# Fitting a nanobody to an acidic helical surface of TPAS_292

A tyrosine stands out among the acidic side chains of a helical surface on the target, the UPF0346 protein TPAS_292 from Carnobacteriaceae. It offers a binder both a ring to pack against and a hydroxyl for hydrogen bonding. All structures and binding effects described here are computed predictions, not measurements.

Target sequence: MRQSFYLFILTYRDPYKKDDKTTFANRVSEDIGFPKQMTDYHELADYLELSGEYTEFMSVFDELFEVYVERNRD

Starting nanobody: DVQLVESGGGLVQPGGSLRLSCAASESIEGIVSLAWYRQGPGEQRELVAVIFRRGVTVYADSVKGRFTISRDNAKNMVYLLMSNLRPEDTAVYYCNRRGGGPWGQGTQVTVSS

Structure prediction before any mutation:
Amino acid sequence: MRQSFYLFILTYRDPYKKDDKTTFANRVSEDIGFPKQMTDYHELADYLELSGEYTEFMSVFDELFEVYVERNRD
Amino acid sequence: DVQLVESGGGLVQPGGSLRLSCAASESIEGIVSLAWYRQGPGEQRELVAVIFRRGVTVYADSVKGRFTISRDNAKNMVYLLMSNLRPEDTAVYYCNRRGGGPWGQGTQVTVSS
């Protein structure tokens, strides 16, 4: 793994786009408590589910996590 | 919503193997992620394995190397191949999509000598 999941997600930030990936990335960027060094799916999924602030983004999260894993394969 | 029905559970000895099946009522091809969960006696339901649309898989540390999740989009099936089973794997196993609807009845796996 060369890049953290957090930094990967932030590449989707955009002040002008309104799609679900950008909206998720903007939310993550505003979340002071986001676990920035975490790359484990189960830990990330637990965080997102337990916070209650990401309910509408779980499908987007899964989609982006798959992309993240594919790009960061050794 | 897609209906998911679990089967294949049973009583096995430690070190044994079992394959769980999950039959979907409609196409699973477009579903981003499908997962197996389990709930042991007096415990909370926990995520065991996930398979994503393009075939990436993730596993809980407790089952990594012993369990294999797979999906067969043509048959609308999800499988969990469990090997080298341990007593702590005893649980009711559930299949669901991530963020999905109501839980099914599950399938009981009991690992005991």

Numbering is sequential along each chain and follows no antibody scheme. The target's tyrosine is Tyr41, and the site's acids are Glu49, Asp62, Glu63, Glu66 and Glu70. The nanobody meets them with its binding loops, CDR1, CDR2 and CDR3. Each mutant is built on and compared with the reference, the best design so far, which begins as the starting nanobody.

## S33G/F52W

Binder Ser33, in CDR1, hydrogen-bonds to target Asp62, while binder Phe52, in CDR2, rests against target Tyr41, Asp62 and Glu66. With S33G/F52W, predicted binding deteriorates relative to the reference. No reliable pose emerges. Glycine gives up the hydroxyl and tryptophan may be too bulky, but their effects cannot be separated.

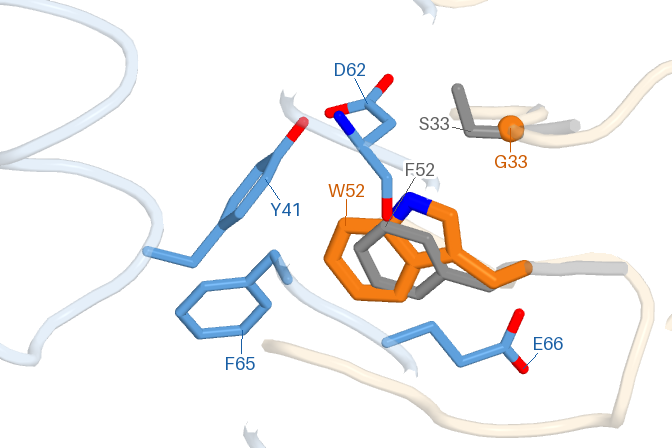
F52W and S33G are overlaid on the reference pose, with old side chains gray, new ones orange, and target Tyr41, Asp62, Phe65 and Glu66 blue. Dashes in these pictures mark polar contacts in a single prediction; the discussion ignores those that don't recur across predictions.

## S33D/R54L/R98Q

Binder Ser33 bonds to target Asp62, and CDR2's Arg54 pairs with target Glu70. In CDR3, Arg98 hydrogen-bonds to target Tyr41 and forms salt bridges with Glu49 and Asp62. According to the structural model, S33D/R54L/R98Q greatly decreases binding. The pose is uncertain, but removing positive charges and adding a negative one plausibly suits this acidic surface poorly.

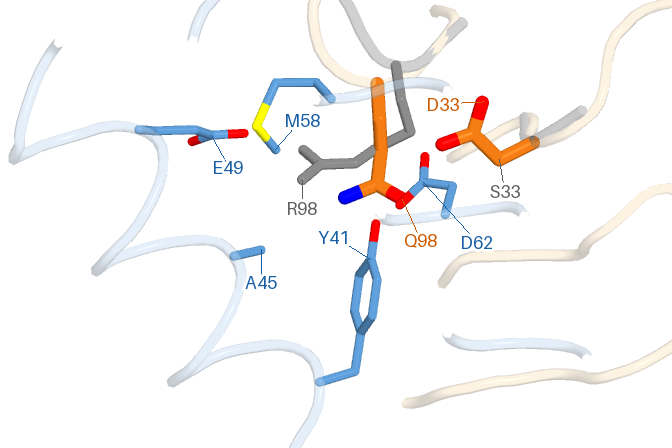
R98Q and S33D are overlaid on the reference pose near target Tyr41, Glu49 and Asp62.

## R53K/R54Y/G99Y

In CDR2, Arg53 only grazes target Glu66, while Arg54 contacts target Glu66 and Glu70. CDR3's Gly99 has no steady partner. The binder with R53K/R54Y/G99Y is predicted to outbind the reference by a wide margin and becomes the new reference.

Binder Tyr99 hydrogen-bonds to target Tyr41 and Asp62 and lies against Met58, Ser59 and Asp62. Binder Lys53 and Tyr54 make backbone hydrogen bonds to target Glu66. The salt bridges from binder positions 54 and 98 disappear. Filling the space at position 99 may outweigh those losses, although the gain belongs to the substitutions jointly.

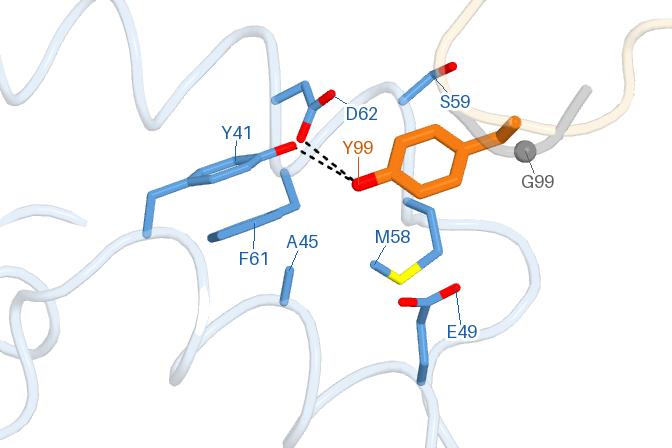
G99Y is shown with target Tyr41, Met58, Ser59 and Asp62.

## F52L/V56I/Y59F

In CDR2, Phe52 now touches target Tyr41, Asp62, Phe65 and Glu66. Binder Val56 sits against target Glu66, Val69 and Glu70, and binder Tyr59 makes a backbone hydrogen bond to target His42. The F52L/V56I/Y59F mutant is expected to bind far worse. It has no dependable pose. These substitutions look conservative, so the loss suggests that exact shape matters here.

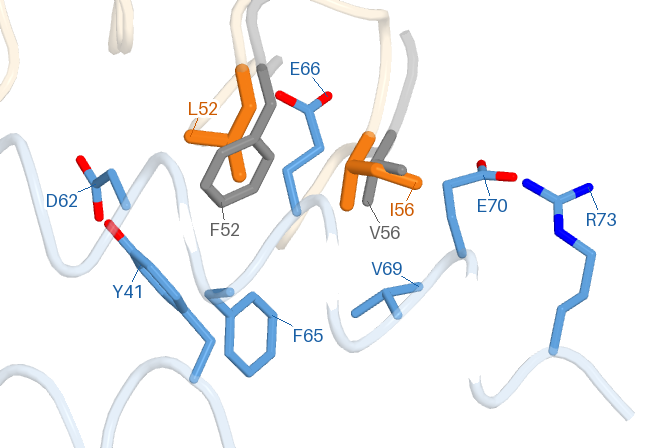
V56I and F52L appear beside target Tyr41, Asp62, Glu66 and Val69.

## V56E/V58M

Binder Val56 lies by target Glu66, Val69 and Glu70, and CDR2's Val58 touches target Tyr41. With V56E/V58M, computed binding deteriorates sharply. Binder Glu56 gains a salt bridge to target Arg73 but lacks the packing on Val69 and Glu70, while the new methionine reaches target Phe65. The bridge may not repay the cost of losing that packing and placing an acid among acids.

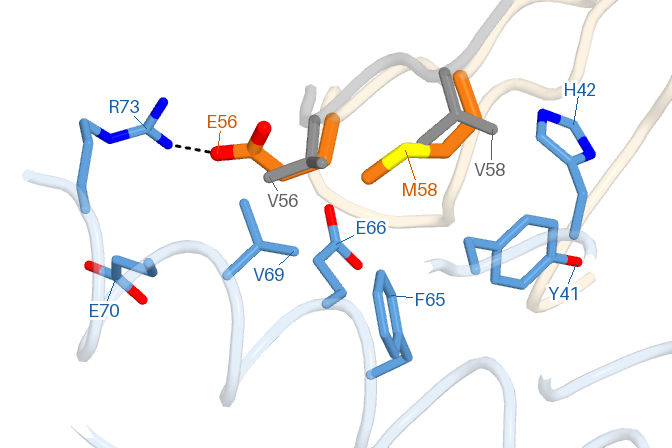
V56E and V58M are drawn with target Tyr41, Phe65, Glu66, Val69 and Arg73.

## S33N/V50I

Binder Ser33 bonds to target Asp62, and CDR2's Val50 only brushes target Tyr41. In the model, S33N/V50I greatly decreases binding. Yet binder Asn33 keeps the hydrogen bond, and Ile50 packs against the target's tyrosine. Some neighbouring packing is lost, including that of binder Tyr99 on target Ser59, but the contacts do not explain so large a drop.

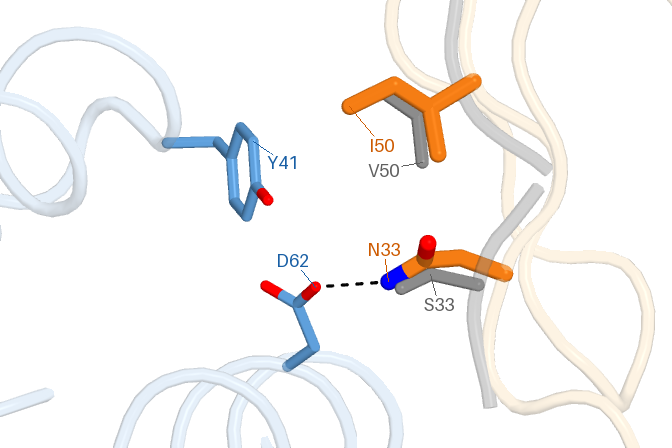
S33N and V50I are shown beside target Tyr41 and Asp62.

## S33R/R98L

Binder Ser33 engages target Asp62, and binder Arg98 both bonds to and leans on target Tyr41. The binder with S33R/R98L is predicted to underperform the reference. Its Arg33 now hydrogen-bonds to target Tyr41, while its Leu98 finds no lasting contact. An arginine supplied from CDR1 apparently cannot stand in for the original pair.

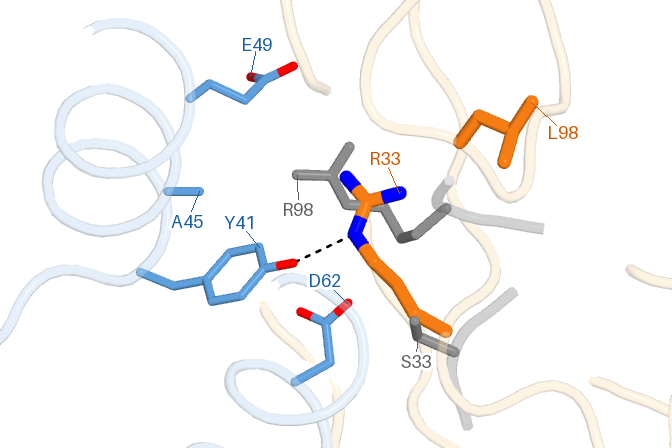
S33R and R98L appear with target Tyr41, Glu49 and Asp62.

## Y54W/R98D

Binder Tyr54 contacts target Glu66, and binder Arg98 contacts target Tyr41. The Y54W/R98D mutant is expected to bind much more weakly. It cannot be placed with confidence. Repulsion between the new aspartate and target Glu49 and Asp62 is a reasonable suspect, though the tryptophan may contribute.

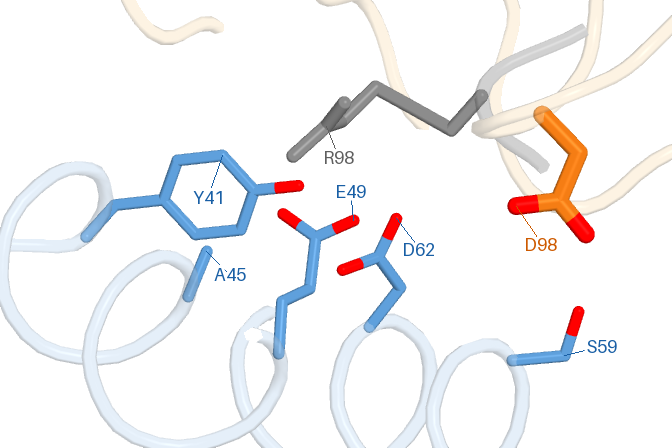
R98D is overlaid on the reference pose near target Tyr41, Glu49 and Asp62.

## S33H/F52N

Binder Ser33 and Phe52 both touch target Asp62, and the phenyl ring also meets target Tyr41, Phe65 and Glu66. With S33H/F52N, predicted binding falls steeply. The pose is unresolved. Asparagine probably cannot replace the ring's broad packing surface, and histidine may fit poorly where serine sat.

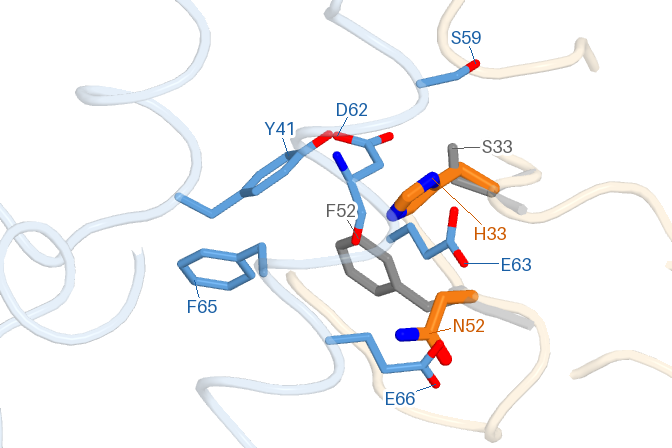
F52N and S33H are drawn with target Tyr41, Asp62, Phe65 and Glu66.

## G55T/V58L

CDR2's Gly55 bonds through its backbone to target Glu66, and binder Val58 rests on target Tyr41. According to the model, G55T/V58L decreases binding. Binder Thr55 keeps the backbone bond, and Leu58 reaches target Phe65, which binder Phe52 no longer touches. The longer leucine may disturb the local fit, or the branched threonine may strain the loop.

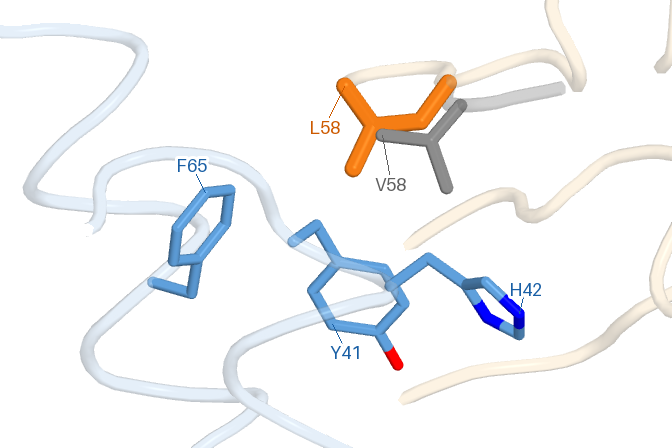
V58L is shown with target Tyr41, His42 and Phe65.

## K53R/V58L

Binder Lys53 makes a backbone bond to target Glu66, and binder Val58 touches target Tyr41. The binder with K53R/V58L is computed to fall short of the reference. Its Arg53 adds a salt bridge to target Glu63, and its Leu58 again reaches target Phe65. Leucine is common to this loss and the previous one, which casts suspicion on it without isolating it.

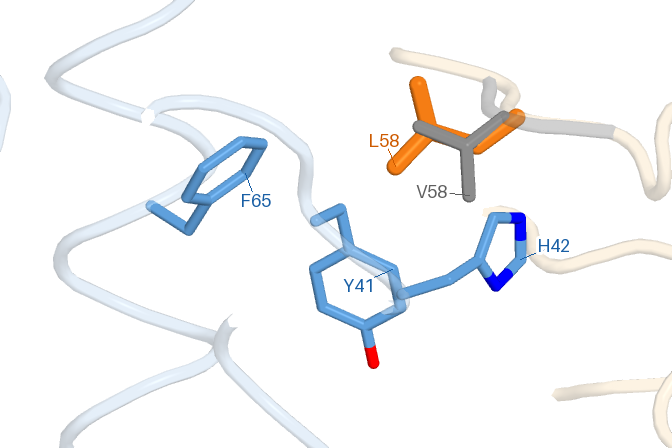
V58L appears beside target Tyr41, His42 and Phe65.

## E29F/Y54L/G101R

CDR1's Glu29 and CDR3's Gly101 make no steady contact, while binder Tyr54 packs against target Glu66 and bonds to it through the backbone. The E29F/Y54L/G101R mutant is expected to bind about equally well, so the reference stays. Binder Leu54 preserves those interactions, and the other new residues remain unengaged. Position 54 seems not to require an aromatic ring.

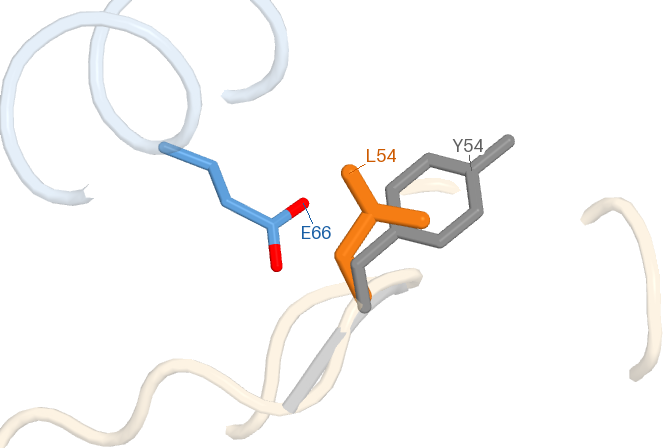
Y54L is drawn next to target Glu66.

## K53R/V56R

Binder Lys53 and Val56 make backbone bonds to target Glu66, and the valine also nestles against target Val69 and Glu70. With K53R/V56R, modelled binding deteriorates severely. No trustworthy pose results. Arginine may be too long for the valine's place, however attractive its charge looks on an acidic target.

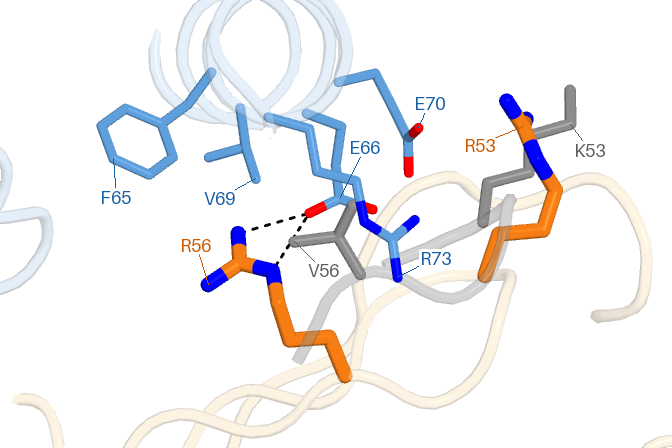
V56R and K53R are shown with target Glu66, Val69, Glu70 and Arg73.

## V58S/Y99G

Binder Val58 touches target Tyr41, and binder Tyr99 spans target Tyr41, Met58, Ser59 and Asp62. The model indicates that V58S/Y99G greatly decreases binding. Its placement is uncertain, but both substitutions shrink side chains around the target's tyrosine, probably removing useful packing.

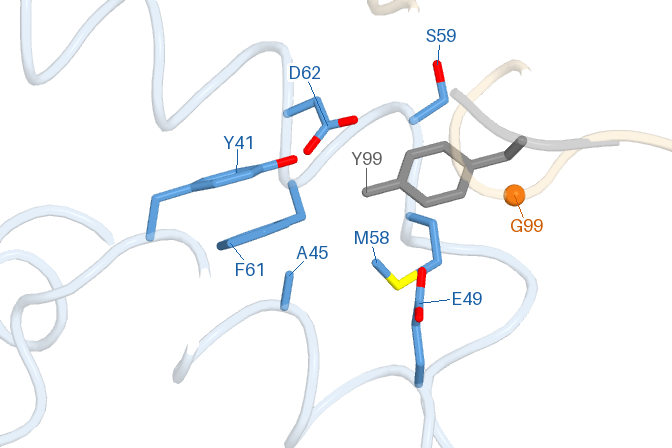
Y99G appears with target Tyr41, Met58, Ser59 and Asp62.

## G55N/Y99R

Binder Gly55 makes a backbone bond to target Glu66, and binder Tyr99 hydrogen-bonds to target Tyr41 and Asp62. The binder with G55N/Y99R is predicted to outbind the reference and replaces it.

Binder Asn55 retains the backbone bond. Binder Arg99 still bonds to target Tyr41 and packs against Met58, and it adds salt bridges to target Glu49 and Asp62. Binder Arg98 also regains its bridge to Glu49. Arginine likely suits position 99 because it combines reach and hydrogen bonding with complementary charge, though G55N may share the credit.

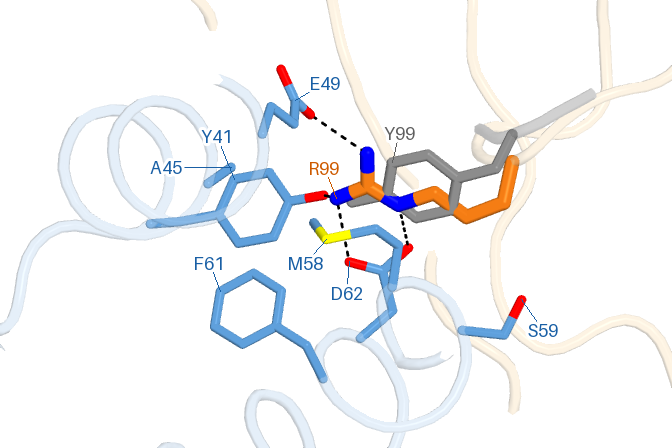
Y99R is drawn with target Tyr41, Glu49, Met58 and Asp62.

## E29F/Y54Q/R99Y

Binder Glu29 has no steady partner, Tyr54 contacts target Glu66, and binder Arg99 bridges target Glu49 and Asp62. The E29F/Y54Q/R99Y mutant is expected to bind worse. Its Phe29 stays unengaged and its Gln54 keeps the Glu66 contacts. Binder Tyr99 recovers its earlier interactions but cannot form salt bridges, the likeliest reason for the decline.

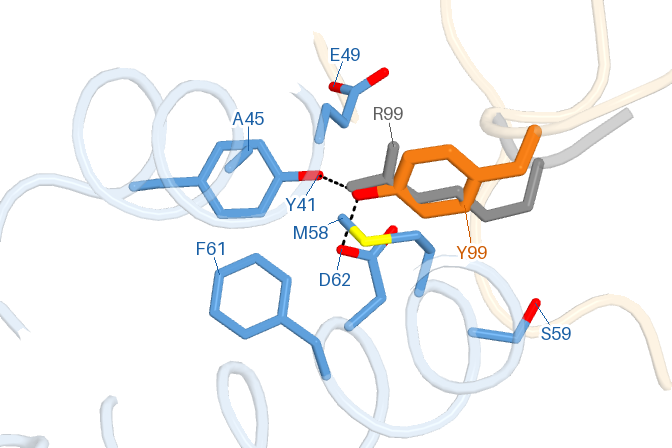
R99Y is shown with target Tyr41, Glu49, Met58 and Asp62.

## The resulting design

The best design is the G55N/Y99R mutant, which carries R53K/R54Y/G55N/G99R relative to the start. It is predicted to bind far better than the starting nanobody, with a confidently modelled interface.

Final sequence: DVQLVESGGGLVQPGGSLRLSCAASESIEGIVSLAWYRQGPGEQRELVAVIFKYNVTVYADSVKGRFTISRDNAKNMVYLLMSNLRPEDTAVYYCNRRRGGPWGQGTQVTVSS

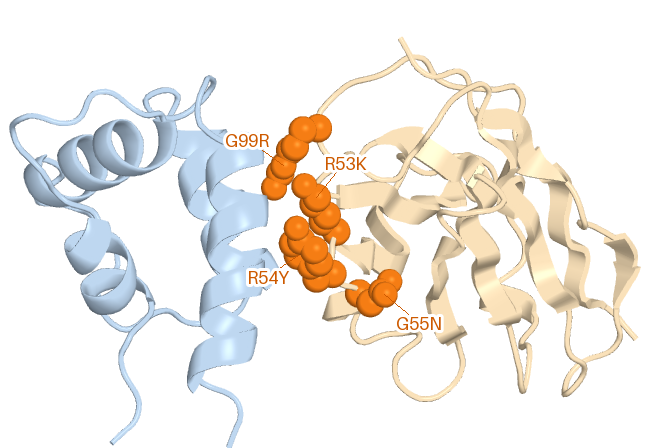
The whole final complex shows the target in pale blue and the binder in pale orange, with side chains that differ from the start as orange spheres.

## What this target wants from a binder

The predictions favor long, positive side chains at binder positions 98 and 99, where arginines together engage target Tyr41, Glu49 and Asp62. They also favor a CDR2 backbone that holds target Glu66 through binder positions 53 to 56, with some side-chain freedom at 54 and 55.

Around these anchors, the preferred binder keeps a small hydrogen-bonding serine at 33, a phenyl ring at 52, and compact valines at 56 and 58. Every mutant altering one of these is predicted to bind worse, although none changes one alone.

The predictions argue against acids at binder positions 33, 56 and 98, larger residues in place of those valines, and stripping the side chain from 99. An added salt bridge is not enough by itself: charge appears to help where the side chain also fits.